# Minibinder design against a Phytophthora PH domain-containing protein

The target was a PH domain-containing protein from Phytophthora, and the sequence used may represent just one domain of it. The site spanned several strands and adjoining loops, where many arginines and lysines lay among a few histidines and leucines.

Target sequence: MQTVVDGYLERRGRHLKSWRRRYFIFEDGMLLYKKNDNPAARVLHEDRVFDVLYWAGRPHGLCLKLRGDRVVYLTARSEEDAARWHDAIESYLVEQRCVEDLRRALCRGRLPSIRECSE

Starting binder, 92 residues: NSEESKEKLEKLLELLEKAKKYAEKIIEEASKEKKDELVDDLEDLIEDVEDEVKKVPDLENPIVKELKKEVNKGIKRFEKFLKEYKKKKKKQ

This is the structural model for those sequences.
Amino acid sequence: MQTVVDGYLERRGRHLKSWRRRYFIFEDGMLLYKKNDNPAARVLHEDRVFDVLYWAGRPHGLCLKLRGDRVVYLTARSEEDAARWHDAIESYLVEQRCVEDLRRALCRGRLPSIRECSE
Amino acid sequence: NSEESKEKLEKLLELLEKAKKYAEKIIEEASKEKKDELVDDLEDLIEDVEDEVKKVPDLENPIVKELKKEVNKGIKRFEKFLKEYKKKKKKQ
Repeated sequence: MQTVVDGYLERRGRHLKSWRRRYFIFEDGMLLYKKNDNPAARVLHEDRVFDVLYWAGRPHGLCLKLRGDRVVYLTARSEEDAARWHDAIESYLVEQRCVEDLRRALCRGRLPSIRECSE
Repeated sequence: NSEESKEKLEKLLELLEKAKKYAEKIIEEASKEKKDELVDDLEDLIEDVEDEVKKVPDLENPIVKELKKEVNKGIKRFEKFLKEYKKKKKKQ
């Protein structure tokens, strides 16, 4: 099982640009959110994450690239929390790129350069 | 105050008309990728409307009460559309 990170973040709406507090879960490359942390709460949205960046437009800001050209803007409650989210997602993405590079090398019959992916 | 509440509710009704256009485009679109983008936009738009209508105070003004009722009806209609669309897509 992959790294899991969850918690409350504020998300910027695309139409009114207002900020909404949602409970986010990142697991296995998927970001999903609910209105609150109740286990029975309905998942409002989910999508795959392809990149994570710090965003200077707001304090503790994050910018996630989703499928296609879509971007979601988030703010965390502290710089430590922003780092927790950033580092967890980035670590997952780096690991997945290394796995994918290995798969492509094996499919072409080349010897894989596994050491180059481990750092 | 009543005038600010009325103006905000009228703006939310305009956004619900935009939501209607998204729903029509979703039905007509053949591309799964573009449908997913339109569904995401509609979901985000309805979330905006829902969060904003909750900020409008419950005033005794009958026009404001009727407008708020209309906005809430629109929200429920589009939430039902999204739920039914996602259910149908899974079964195909």

The starting binder faced the site with the acidic side of helix 2, while its helix 1 rested against target loop residues H15 and L16. All structures and binding outcomes here were computed by a prediction model, and none was measured in the laboratory. Each design was made from the current lead, initially the starting binder, and compared with it. Substitutions always refer to the binder.

## The middle of helix 2

According to the prediction, the D44->E variant bound the target worse than the current lead. Binder D44, in helix 2, had formed salt bridges with target R11 and R20 and a hydrogen bond to the backbone of target R14. Glutamate kept the charge but added a methylene group, and the model could no longer place the binder with confidence. The longer side chain may have fitted this arrangement poorly, and it was dropped.

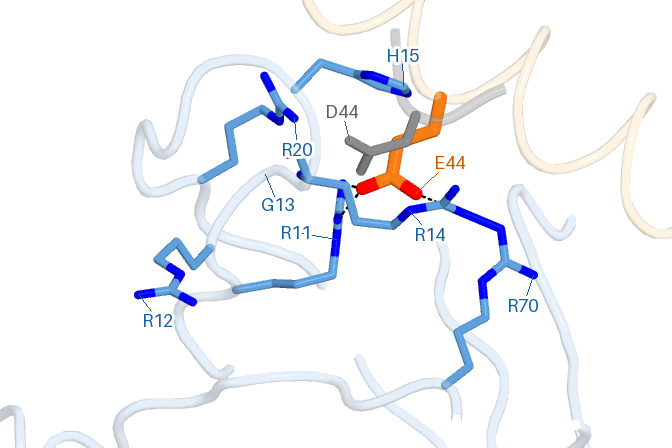
D44->E is shown near target R11, R14 and R20, with the old side chain gray, the new one orange and target residues blue. Each close-up shows one of several predicted models, with close polar atoms joined by dashes; the text goes by what most predictions agree on, which may be fewer bonds.

The interaction between the target and the E43->S/D48->E/K55->D variant was predicted to benefit, making this design the current lead. Along helix 2, S43 gave up a hydrogen bond to target H45. E48 lost the aspartate's salt bridge with target R20 but extended its backbone hydrogen bonding from target H15 and L16 to R14 as well. D55 paired with target R20, where the lysine had made no steady contact. Binder D40 also gained a salt bridge with target R67, while binder D44 lost its packing and backbone hydrogen bond at the loop. The added acid suited a basic site, but no single substitution could be credited.

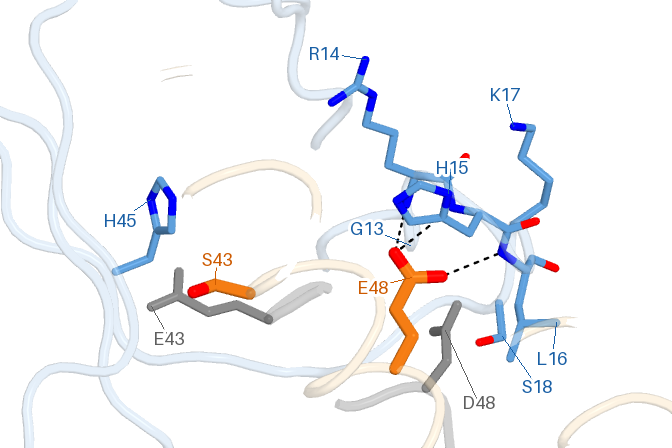
D48->E and E43->S are shown with target G13 through S18 and H45.

With E48->R present, the binder's hold on the target was expected to stay about the same. The glutamate's hydrogen bonds to the target loop backbone disappeared, and the arginine lay against target H45 in a different pose. The similar outcome therefore did not show that the two residues could do the same job. The current lead kept E48.

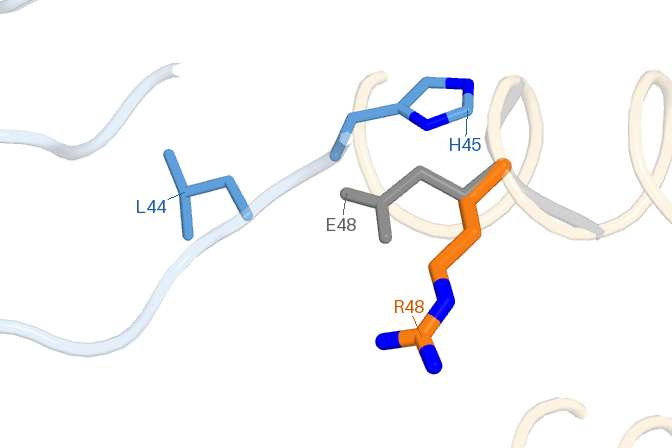
E48->R is shown near target L44 and H45, with the old binder laid onto the new pose.

The model had the D51->E variant binding less well than the current lead. Binder D51, further along helix 2, had packed against target R20 and paired with R22. The glutamate formed salt bridges with both, but binder D41 lost a backbone hydrogen bond with target H15. The extra reach may have shifted the helix at a cost elsewhere, and D51 stayed.

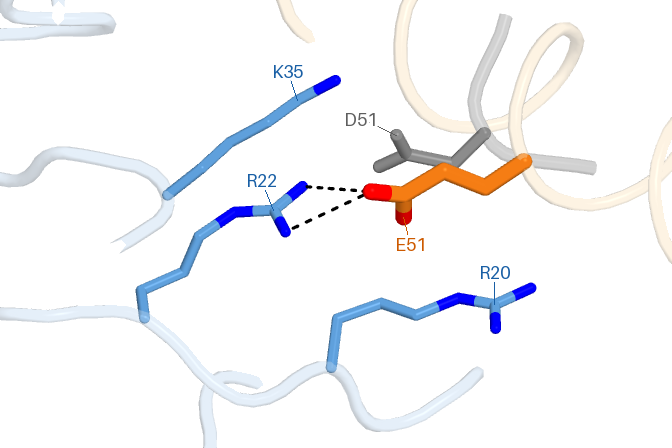
D51->E is shown with target R20, R22 and K35.

## Helix 1 and the face of helix 2

The predicted interaction was essentially unaffected by L15->K/E37->R/E47->Q. In helix 1, K15 lay against target L16 as the leucine had. Early in helix 2, R37 turned a glancing contact into hydrogen bonds with the backbone of target R67 and G68, but brought a positive charge close to target R70. Q47 lost the glutamate's salt bridge with target R22 and its contacts with Y33, and binder D40 lost its pairing with target R67. Gains and losses may have cancelled, and none of these substitutions was kept.

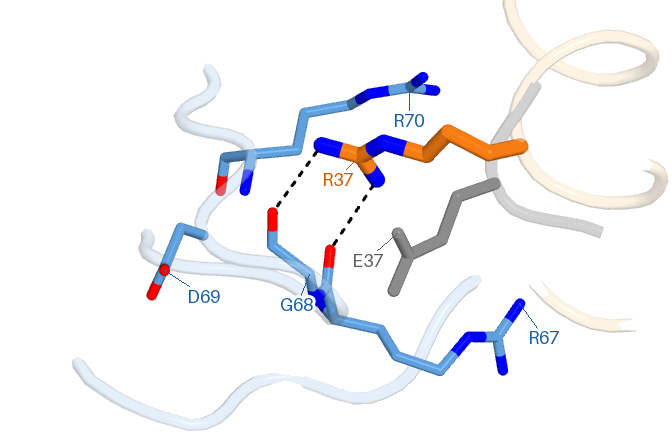
E37->R is shown with target R67, G68, D69 and R70.

Provided L15->F was present, the binder's hold was expected to tighten. This helix 1 position packed against target L16 both before and after, so no new partner explained the gain. The broader aromatic ring may have covered the target leucine more fully. This design became the current lead.

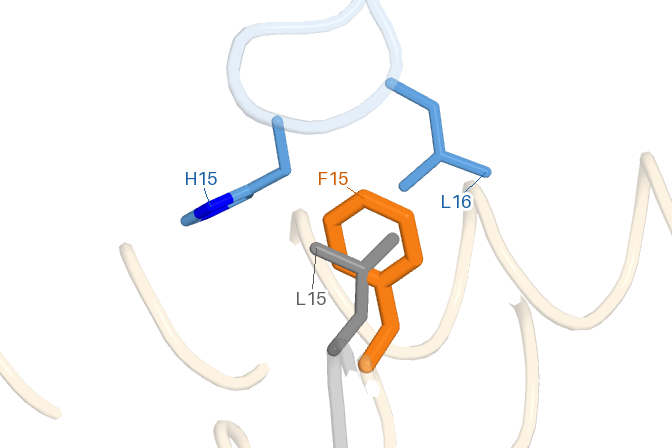
L15->F is shown beside target H15 and L16.

According to the prediction, the D36->G/D41->E/E48->K/D55->P variant bound far worse than the current lead. No reliable pose emerged. Binder D36 had only grazed target R67, but D41 had paired with target R14, E48 had held the loop backbone, and D55 had paired with target R20. The design removed negative charge and put glycine and proline, both poor helix formers, into helix 2. Any of these could have contributed, and all were discarded.

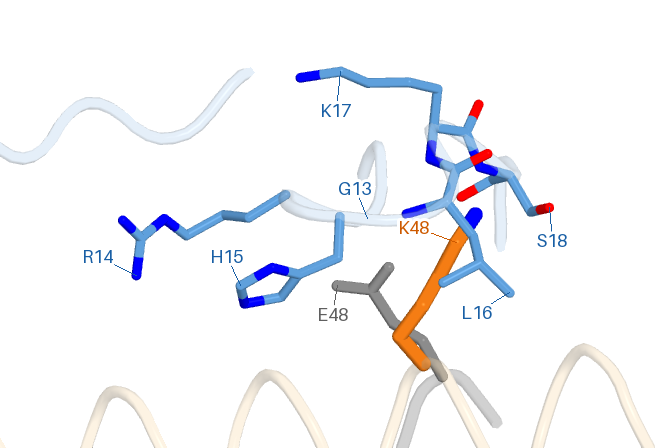
E48->K is shown with target G13 through S18, the variant laid onto the earlier design's pose.

The modelled interaction suffered greatly with K18->S/D40->E/E47->D/E48->L. Binder K18, in helix 1, had made only marginal contact with target H15. In helix 2, D40 had paired with target R67 and R70, and E47 had engaged target R22 and Y33. Both acids changed length, while a leucine side chain at 48 could not accept hydrogen bonds from the loop. With an uncertain pose and several changes at once, the cause remained open. The current lead stood.

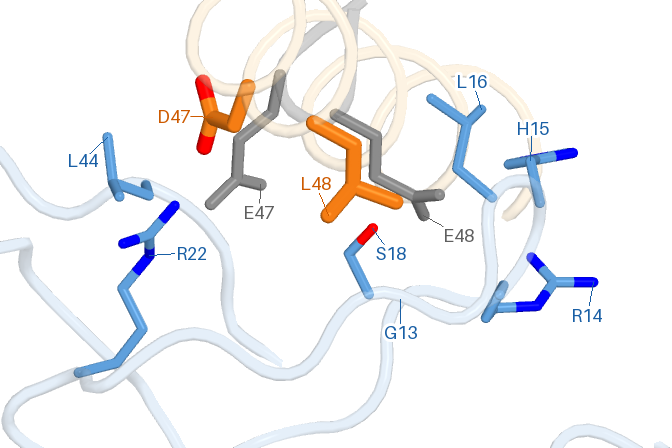
E48->L and E47->D are shown with target R14, H15, L16, R22 and L44, the variant laid onto the earlier design's pose.

With D51->A in place, the binder's hold was predicted to loosen. Alanine still touched target R20 but could not form the salt bridge with R22. Alongside the earlier glutamate result, this suggested that both the charge and the short reach of aspartate mattered here, and D51 was retained.

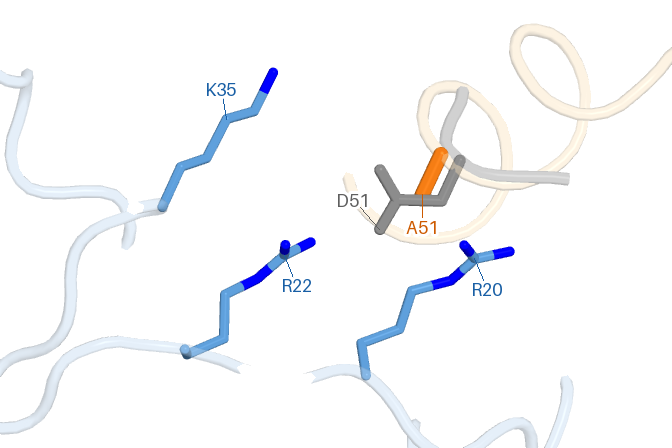
D51->A is shown with target R20, R22 and K35.

The K11->M/A30->T/D44->E/E47->I variant was computed to bind better than the current lead, and replaced it. Binder positions 11, in helix 1, and 30, in a loop, had no steady target contact before or after. E44 kept the salt bridges that D44 had by then formed with target R11 and R14, and added packing against target H45. I47 exchanged contacts with target R22 and Y33 for a hydrophobic contact with target L44, while binder E48 lost its packing against target R14 and L16. D44->E had fared worse alone in the starting binder, so its effect may have depended on the surrounding residues, or the other substitutions may have outweighed it.

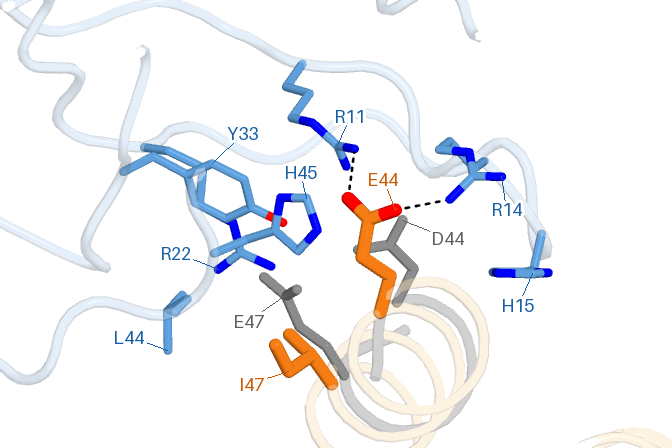
D44->E and E47->I are shown with target R11, R14, R22, Y33, L44 and H45.

## The flanks of the interface

The interaction with the target was predicted to suffer from D55->Q. Binder D55, at the far end of the contact face of helix 2, had formed a salt bridge with target R20, whereas the neutral glutamine only brushed it. This single substitution supported a role for the negative charge, and D55 stayed.

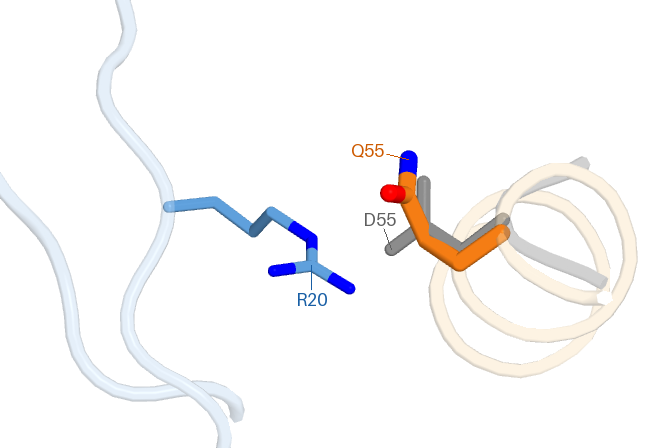
D55->Q is shown beside target R20.

Given F15->V/L45->Y/D51->E, the binder's hold was expected to loosen sharply. The smaller V15 still met target L16, the bulkier Y45 in helix 2 still met target H15, and E51 kept the salt bridge with target R22 while adding packing against R20. Binder E48 regained contact with target L16, but binder Y22 lost target H15 and binder D40 lost target R70. The size changes may have disturbed the fit around the loop, and D51->E had already been unfavorable alone. The design was set aside.

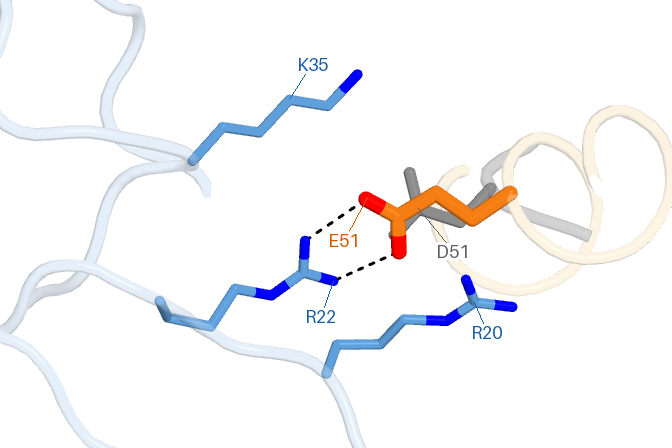
D51->E is shown in this combination with target R20, R22 and K35.

According to the prediction, the F15->L/D40->W/L45->Q/E50->Y variant bound much more weakly than the current lead. Its placement on the target was uncertain. It undid the favorable phenylalanine, replaced the acid paired with target R67 and R70 by a bulky ring, and made a hydrophobic partner of target H15 polar. Binder E50, also in helix 2, had no steady contact to lose. The effects could not be separated, and nothing was carried forward.

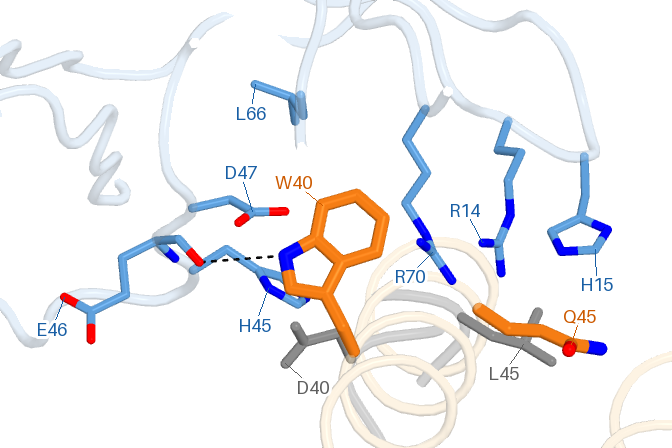
D40->W and L45->Q are shown with target R14, H15, H45, D47 and R70.

The computed interaction suffered with Y22->F/D40->E/I47->L. F22, in helix 1, still packed against target H15, L47 still packed against target L44, and binder E48 picked up packing against target L16. E40 made a hydrogen bond to target H45 in place of the salt bridges with R67 and R70. That was the most visible change, but the missing tyrosine hydroxyl or the altered shape at 47 could also have mattered. The current lead was unchanged.

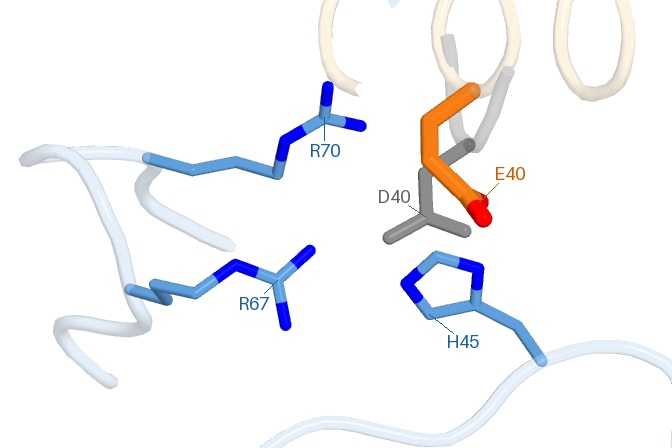
D40->E is shown with target H45, R67 and R70.

Provided E37->L was present, the binder's hold was predicted to tighten, and this design became the current lead. The glutamate, early in helix 2, had packed against target R67 without forming a salt bridge. Leucine covered both R67 and G68, although binder D40 lost its pairing with target R70. A nonpolar side chain plausibly suited the arginine's aliphatic stem and the neighboring glycine.

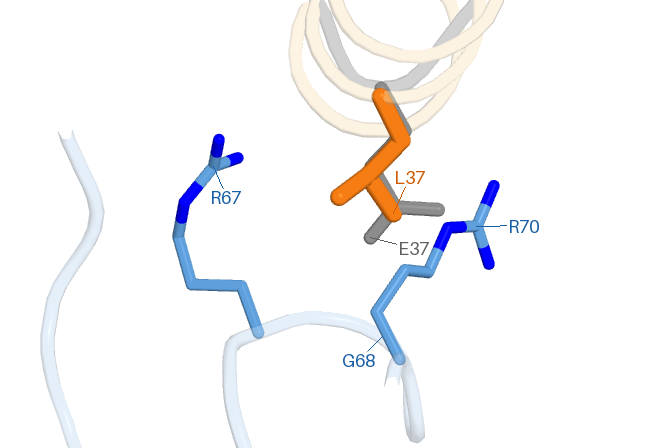
E37->L is shown with target R67, G68 and R70.

## Helix 2 opposite target H45

The model had the D40->S variant binding about as well as the current lead. The aspartate had paired with target R67 but also sat near the like charge of target D47. Serine shed both interactions and formed a hydrogen bond with target H45, while binder E44 gained packing against target R14. The trade appeared roughly even, and D40 was kept.

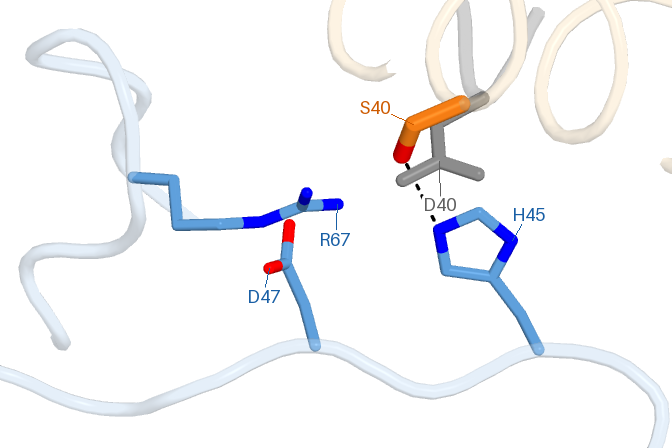
D40->S is shown with target H45, D47 and R67.

The interaction between the target and the E44->R variant was predicted to suffer severely. The glutamate's salt bridges with target R11 and R14 gave way to a positive charge close to target R11, R14 and R70. Repulsion was the likely cause, and neither the arginine's packing against target R14 and H45 nor a new hydrogen bond from binder D40 to target H45 made up for it. E44 stayed.

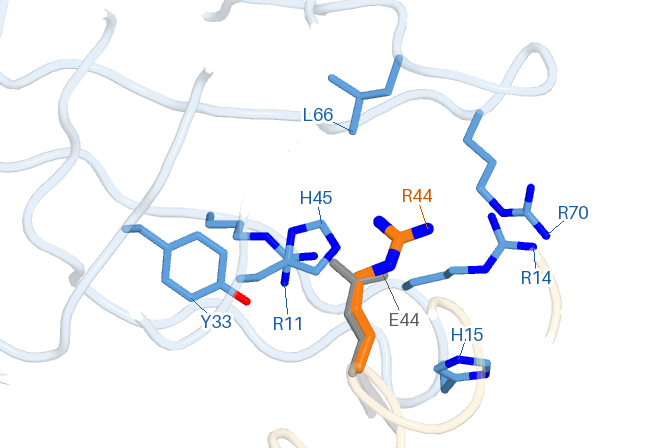
E44->R is shown with target R11, R14, H45 and R70.

## The whole interface

The best design overall was the lead produced by E37->L, which carried K11->M/L15->F/A30->T/E37->L/E43->S/D44->E/E47->I/D48->E/K55->D relative to the start. It was predicted to bind far better than the starting binder, with a confidently modelled interface.

Final binder: NSEESKEKLEMLLEFLEKAKKYAEKIIEETSKEKKDLLVDDLSELIIEVEDEVKDVPDLENPIVKELKKEVNKGIKRFEKFLKEYKKKKKKQ

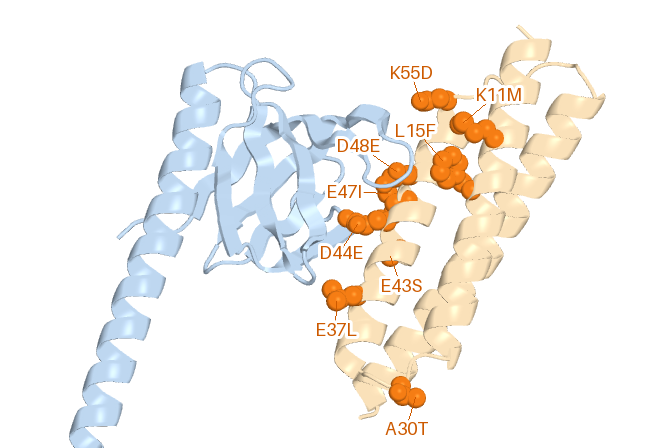
The final complex is shown with the target pale blue, the binder pale orange and side chains that differ from the start as orange spheres.

The predictions favored a helix with acids spaced to meet the target's arginines. Single substitutions supported an acid at binder 44 for target R11 and R14, a short aspartate at 51 for target R22, and a negative charge at 55 for target R20. Binder E48 held the backbone of target R14 through L16, and binder D41 and E52 added salt bridges, though their individual worth was less clear. Binder position 40 accepted either aspartate or serine.

Around these acids, the predictions favored nonpolar packing, most clearly from phenylalanine at binder 15 against target L16 and leucine at 37 against target R67 and G68. Binder Y22 and L45 against target H15, and I47 against target L44, completed the surface but were never tested alone. The predictions argued against a positive charge at 44, lengthening or removing the acid at 51, and neutralizing 55. Every design that replaced E48 either changed pose or lacked a reliable one.